Student: The target is a colicin immunity domain-containing protein from an unclassified Nocardioides, possibly just one domain of it: MMDETARPLIVLTQSFLAGEMDASTFDEGFREIFSRMPHLEEETFFALENLAVACSDYIEEPEFRLEETDLDEEGLRAAATHALTRLGLA

The starting nanobody is: QVKLEESGGGLVQAGGSLRLSCAASGSKKYFNVMGWFRQAPGKEREFVADISSNRYSIYYADSVKGRFTIYRDNYKNTVYLQMNSLKPEDTAVYYCNAQRIERGEEYWGQGTQVTVSS

Co-folded model of the target and the binder:
């Protein structure tokens, strides 16, 4: 059962995957909303936390991706898809 | 490179209050857990408090429960420790700790001295 409290993050993630916003806008928006999110059901929290970690590792410019954990847009899209799949929404 | 910077330490009389801050400034890295440890002279470093990023998993050492309050601002990547009703036995160097569990990473600050006079 999806935690309705998480709906703003779910909608944001769906918009990103639908091509309605760029990766940098998604990254910043996701991290800001997640950082202020009230208590979430455990399963929902862990799925979205994993995406928050991916956002925190997303680096827009290729020349600044200096660590193995740094992600490009393709990696961020994969993490976003994975999060929605865990939540039964993709 | 992640750097944890503590502040707010100092000298205070017993019964007084201090607020410690620890910022991972200049980094957007996500930390699952942030918290505080302390070390008094001649003793081992001991846990004081930690708080998860969801801010509802909060744990305190028995010796500080009811007197200390931990909280965090996830947007600022900053954790705070409000220390009330301070006792001489609270005298120690207080160290900030932050963890990125999904990446297996742990970070420590340099420490800030808290001294409680009787």
């Amino acid at each position: 059962m999806m935690d309705e409290t998480a709906r703003p993050l779910i909608v944001l993630t769906q918009s990103f995957l639908a091509g309605e916003m760029d990766a940098s806008t998604f990254d910043e928006g996701f991290r800001e909303i997640f950082s202020r999110m009230p208590h979430l059901e455990e399963e929902t929290f862990f799925a979205l936390e994993n995406l928050a970690v991916a956002c925190s590792d997303y680096i827009e410019e290729p020349e600044f991706r200096l660590e193995e954990t740094d992600l490009d847009e393709e990696g961020l899209r994969a993490a976003a898809t994975h999060a929605l799949t865990r939540l039964g929404l993709a | 490179q992640v750097k944890l910077e503590e502040s707010g330490g100092g000298l205070v009389q017993a019964g007084g209050s201090l607020r410690l801050s620890c910022a991972a400034s200049g980094s957007k890295k996500y930390f699952n857990v942030m918290g505080w440890f302390r070390q008094a002279p001649g003793k081992e470093r001991e846990f004081v408090a930690d708080i998860s990023s969801n801010r509802y998993s909060i744990y305190y050492a028995d010796s500080v429960k009811g007197r200390f309050t931990i909280y965090r601002d996830n947007y600022k990547n900053t954790v705070y420790l409000q220390m009330n009703s301070l006792k001489p036995e609270d005298t120690a160097v207080y160290y900030c700790n932050a963890q990125r569990i999904e990446r297996g990473e742990e970070y420590w600050g340099q420490g800030t001295q808290v001294t409680v006079s009787s």

Tutor: The structures are predictions, and every verdict on binding is computed from them rather than measured.

Student: Numbering sequentially along each chain, what happens with binder tyrosine 56 to glycine plus arginine 103 to lysine?

Tutor: The mutant ranks about level with the starting design, which remains the parent. In CDR2, glycine gives up Tyr56's packing against target His39. In CDR3, lysine keeps Arg103's salt bridge to target Asp57 but leans on Val53 instead of Thr69. Binder Tyr30 also loses target Ala52 and Arg55 loses a hydrogen bond, while Glu102 no longer sits close to the like charge of target Glu49. Gains and losses may cancel.

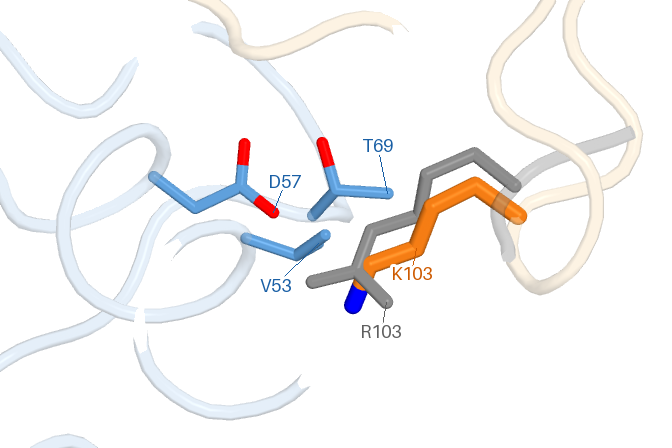
Arginine 103 to lysine, with the old side chain gray, the new one orange, and target Val53, Asp57 and Thr69 blue. Throughout, dashed lines are the polar contacts of just the one model drawn; some don't hold up in repeat predictions, and the text doesn't count them.

Student: And arginine 103 to lysine alone?

Tutor: The predicted effect is negative, and the binder has no reliable placement. Lysine keeps the charge, but arginine's broad guanidinium group may hold target Asp57 and Thr69 better. The contacts don't explain why lysine is tolerated alongside Gly56.

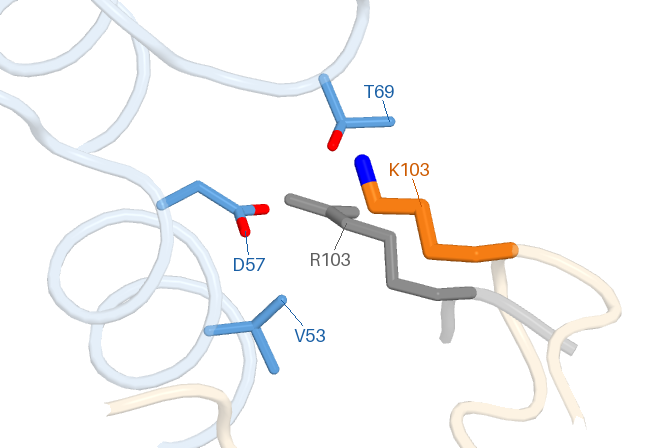
Arginine 103 to lysine, near target Val53, Asp57 and Thr69.

Student: What about asparagine 32 to serine together with arginine 103 to lysine?

Tutor: This mutant ranks far lower, again without a dependable pose. Asn32, in CDR1, hydrogen-bonds to target Glu49 in the parent, and serine may be too short to reach. The drop exceeds that for Lys103 alone, suggesting that Asn32 contributes.

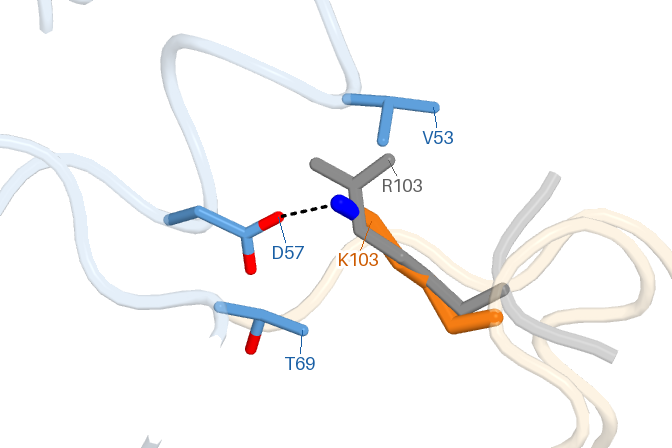
Arginine 103 to lysine, beside target Val53, Asp57 and Thr69.

Student: Lysine 28 to proline, with asparagine 32 to arginine?

Tutor: The modelled interaction gets much weaker, and the docking is uncertain. The parent's Lys28, in CDR1, forms a salt bridge with target Asp27, lies against Ser56 and the like-charged Arg31, and hydrogen-bonds to the backbone of Cys55 and Tyr58. Proline cannot supply those polar bonds, and arginine may be too bulky for Asn32's place by target Glu49. Either could be responsible.

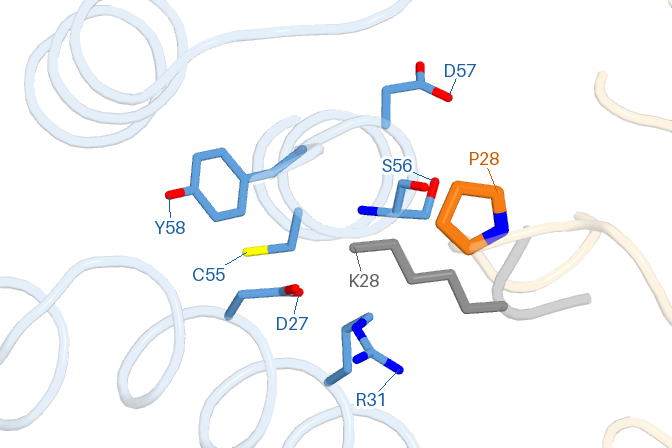
Lysine 28 to proline, overlaid on the parent's pose, with target Asp27, Arg31, Cys55, Ser56 and Tyr58.

Student: How does tyrosine 30 to tryptophan fare with arginine 55 to methionine?

Tutor: It is expected to be a stronger binder and becomes the parent. Tyr30, in CDR1, packs against target Phe34, Glu49, Ala52 and Val53 and hydrogen-bonds to Glu49. Tryptophan keeps that bond and most of the packing, trading Ala52 for Ser35. In CDR2, Met55 loses arginine's hydrogen bond to the backbone of target Met37 and finds no stable partner. The larger ring plausibly covers this helical surface better, though the two mutations aren't separated.

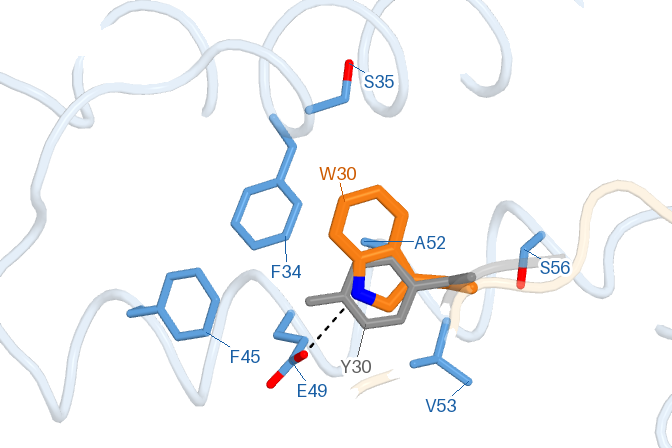
Tyrosine 30 to tryptophan, among target Phe34, Ser35, Glu49, Ala52 and Val53.

Student: On that parent, what does lysine 28 to serine do with asparagine 32 to valine?

Tutor: The pair is expected to hurt badly, leaving no trustworthy pose. Serine lacks the charge and length that Lys28 brings to target Asp27, and valine's side chain cannot hydrogen-bond to target Glu49. Both losses may matter.

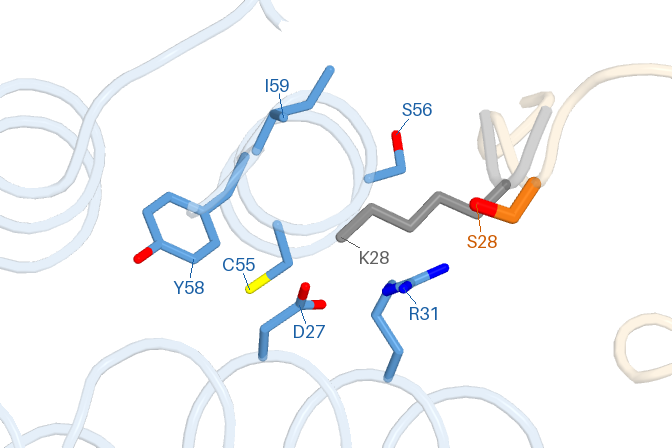
Lysine 28 to serine, near target Asp27, Arg31, Cys55, Ser56 and Tyr58.

Student: Tryptophan 30 to serine and arginine 100 to glutamine?

Tutor: The predicted effect is strongly negative, with no settled binding mode. Serine removes the ring lying against target Phe34 and Val53, while neutral glutamine cannot reproduce the salt bridge from CDR3's Arg100 to target Asp57. Packing and charge go together, so their shares are unknown.

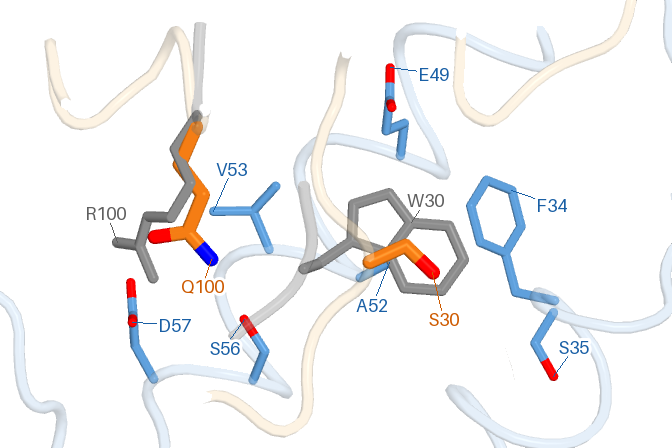
Tryptophan 30 to serine and arginine 100 to glutamine, overlaid on the parent's pose, with target Phe34, Glu49, Val53 and Asp57.

Student: What comes of asparagine 54 to proline?

Tutor: It ranks lower. Asn54, in CDR2, rests on target Phe45, whereas proline makes no lasting contact and binder Met55 takes over there. Elsewhere, binder Ser53 loses its hydrogen bond to target Glu49, Tyr56 leaves His39, and Trp30 leaves Ser35. Proline's constrained backbone probably reshapes the loop.

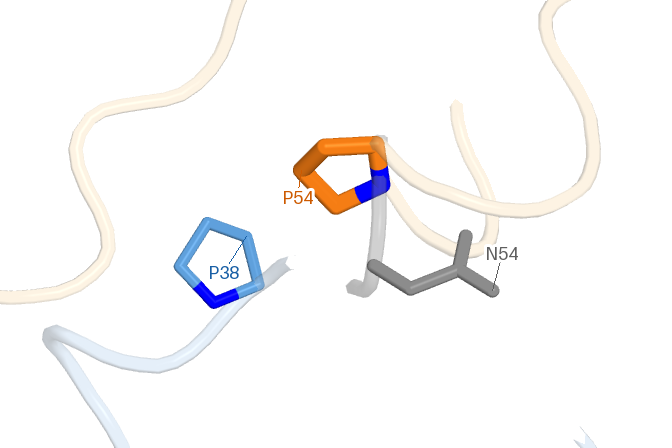
Asparagine 54 to proline, with the parent overlaid on the new pose, near target Pro38.

Student: Lysine 29 to glutamate, plus glutamate 102 to serine?

Tutor: A much weaker binder is expected, and its position is unresolved. Lys29, in CDR1, pairs with target Glu67, so reversing its charge likely turns attraction into repulsion. Serine may also forfeit Glu102's packing on target Asn50, and neither mutation is isolated.

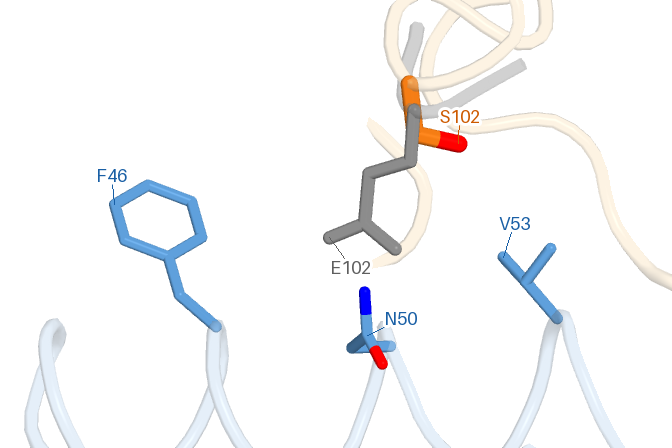
Glutamate 102 to serine, overlaid on the parent's pose, with target Phe46, Asn50 and Val53.

Student: And glutamate 102 to methionine?

Tutor: The ranking is essentially unchanged, so the parent stays. Glutamate packs against target Asn50, while methionine also reaches Phe46, Glu49 and Val53. Wider contact does not guarantee a better prediction.

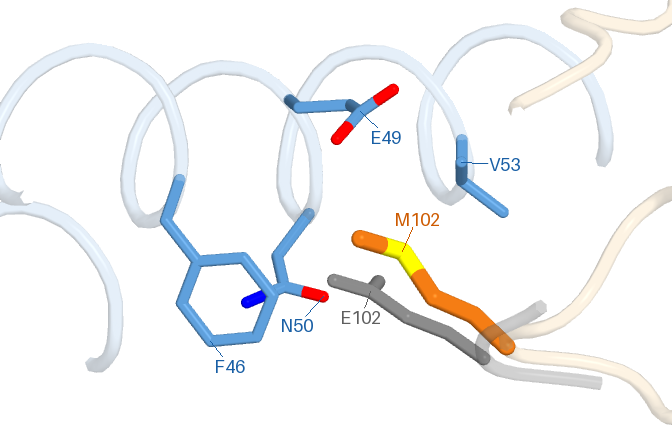
Glutamate 102 to methionine, beside target Phe46, Glu49, Asn50 and Val53.

Student: What about tryptophan 30 to valine?

Tutor: This mutant ranks far below the parent and cannot be placed with confidence. Valine is hydrophobic, but probably too small to span target Phe34, Ser35 and Val53, and its side chain has no donor for Glu49. With no other mutation present, the loss traces to position 30.

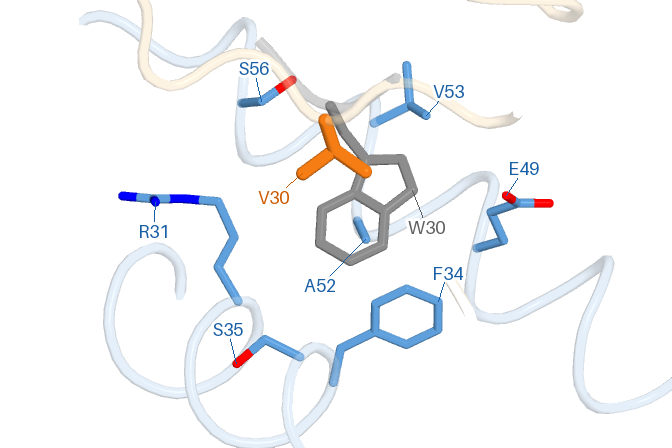
Tryptophan 30 to valine, among target Phe34, Ser35, Glu49 and Val53.

Student: Lysine 29 to glutamine with arginine 103 to isoleucine?

Tutor: The modelled interaction weakens sharply, and no convincing pose emerges. In the parent, Lys29 forms a salt bridge with target Glu67 and Arg103 with Asp57. Isoleucine might imitate arginine's packing on target Val53 and Thr69, but neither replacement offers positive charge to this acidic patch.

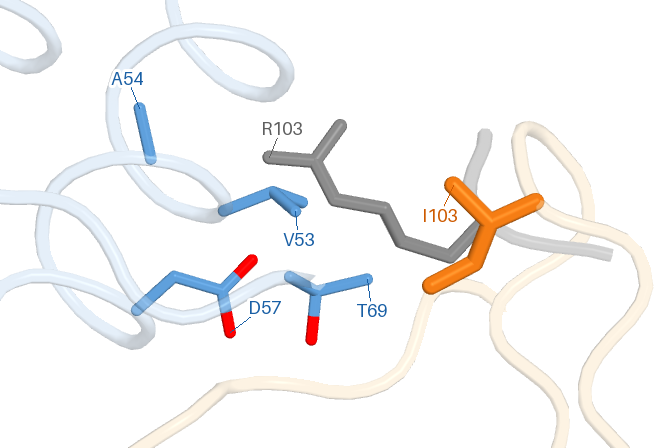
Arginine 103 to isoleucine, overlaid on the parent's pose, with target Val53, Asp57 and Thr69.

Student: How about lysine 29 to glutamate with tyrosine 56 to tryptophan?

Tutor: Together they are expected to hurt severely, with the docking left in doubt. Tryptophan may disturb Tyr56's packing and hydrogen bond with target His39. Glu29 now recurs in a large drop with a different partner, which suggests, without proving, that negative charge near target Glu67 is costly.

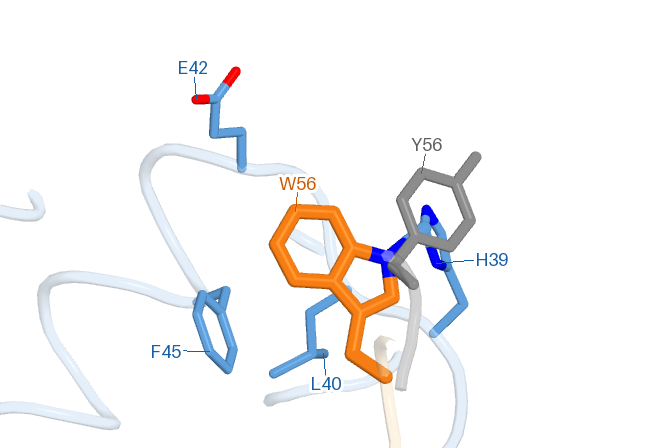
Tyrosine 56 to tryptophan, near target His39, Leu40, Glu42 and Phe45.

Student: Serine 57 to threonine and glutamate 105 to leucine?

Tutor: The predicted effect is positive, and this mutant becomes the parent. Neither serine nor threonine at this CDR2 position holds onto the target. Glu105, in CDR3, only grazes target Thr69, and leucine makes no persistent contact. Meanwhile, binder Lys29 leaves target Glu67 and hydrogen-bonds to the backbone of Ser56. Removing a negative charge near an acidic loop may help, but direct contacts don't explain the gain.

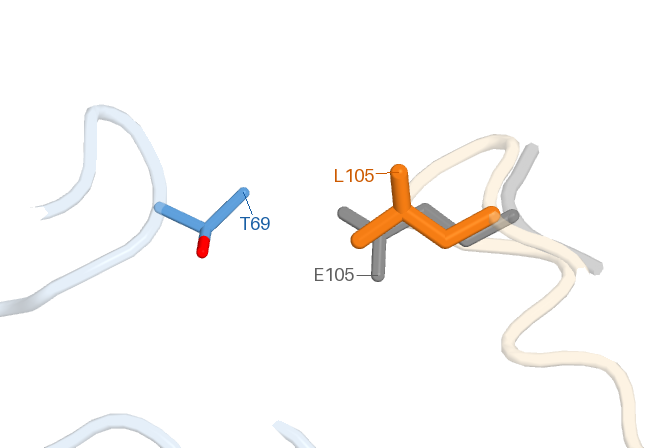
Glutamate 105 to leucine, near target Thr69.

Student: From there, lysine 29 to leucine with tyrosine 56 to histidine?

Tutor: It is expected to be a far weaker binder, lacking a credible pose. The parent's Lys29 forms salt bridges with target Asp57 and Asp70 besides its bond to Ser56, and leucine's side chain can make none of these. Histidine may also pack differently from Tyr56 on target His39. Since Gly56 was tolerated in an earlier pair, the lysine is the likelier cause.

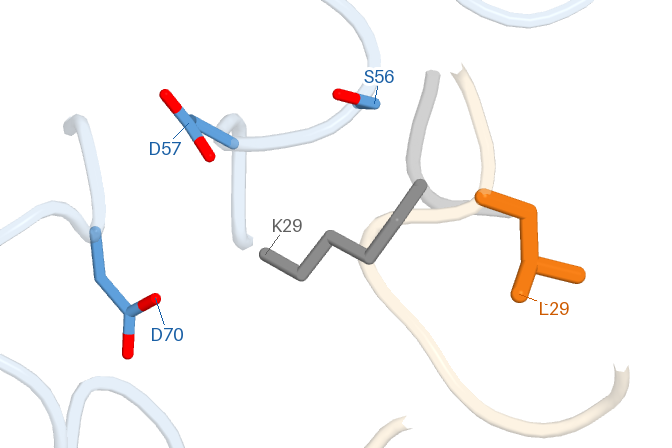
Lysine 29 to leucine, beside target Ser56, Asp57 and Asp70.

Student: Arginine 103 to histidine?

Tutor: The modelled interaction gets much weaker. Histidine, shorter and mostly neutral, still touches target Thr69 but loses Val53 and the salt bridge to Asp57. The disturbance seems to spread to CDR1: although Asn32 gains packing on target Glu49, Lys29 loses its bond to Ser56, and Trp30 no longer packs against Ser35 or Glu49.

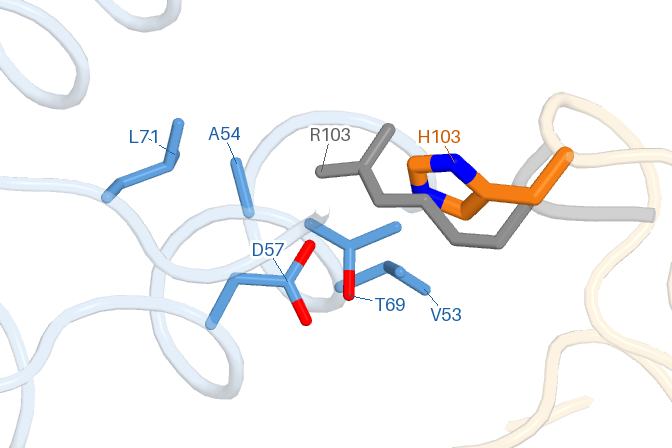
Arginine 103 to histidine, with target Val53, Asp57, Thr69 and Leu71.

Student: What does glutamate 102 to methionine do on the current parent?

Tutor: Here it ranks higher and is carried forward. This parent's Glu102 touches target Val53 but sits close to the like-charged Glu49. Methionine removes that charge and packs against target Phe46, Glu49, Asn50 and Val53, just as it did when it made little difference. The benefit may therefore depend on glutamate being less favorably placed in this parent.

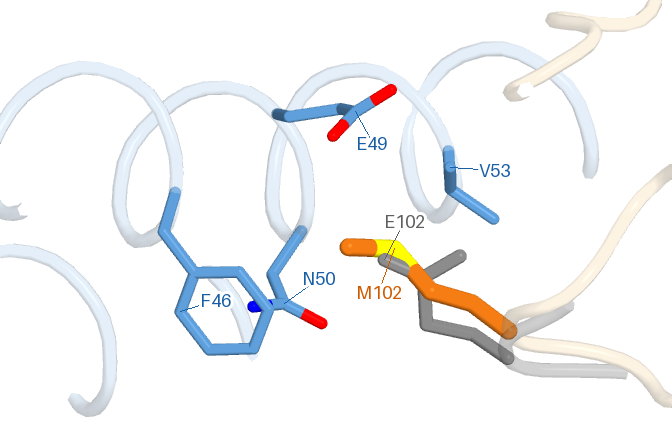
Glutamate 102 to methionine, against target Phe46, Glu49, Asn50 and Val53.

Student: Which design ranks best overall?

Tutor: That last mutant, carrying Trp30, Met55, Thr57, Met102 and Leu105. It ranks far above the start, with a confidently predicted interface. Its sequence is: QVKLEESGGGLVQAGGSLRLSCAASGSKKWFNVMGWFRQAPGKEREFVADISSNMYTIYYADSVKGRFTIYRDNYKNTVYLQMNSLKPEDTAVYYCNAQRIMRGLEYWGQGTQVTVSS

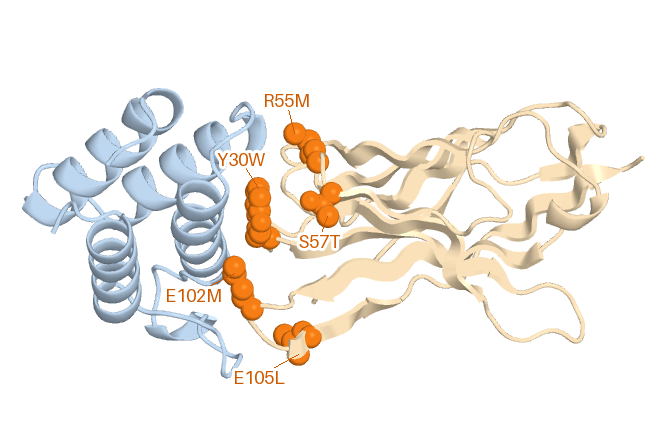
The final complex, with the target pale blue, the binder pale orange and the side chains that differ from the start as orange spheres.

Student: So what does this target want from a binder?

Tutor: The predictions favor a large aromatic at binder position 30, covering target Phe34 and Val53 and donating a hydrogen bond to Glu49, which binder Asn32 and Ser53 also engage. They favor positive side chains facing the target's acids: Lys28 at Asp27, Lys29 at Asp57 and Asp70, and Arg100 and Arg103 at Asp57. Of those, only Arg103 is changed alone, and both lysine and histidine fall short there. Methionine at 102 suits the surface around target Phe46 and Val53, though its benefit depends on the parent.

The predictions disfavor small side chains at 30, proline at 54, and neutral or acidic replacements for those lysines and arginines, especially glutamate at 29 beside the target's acidic loop.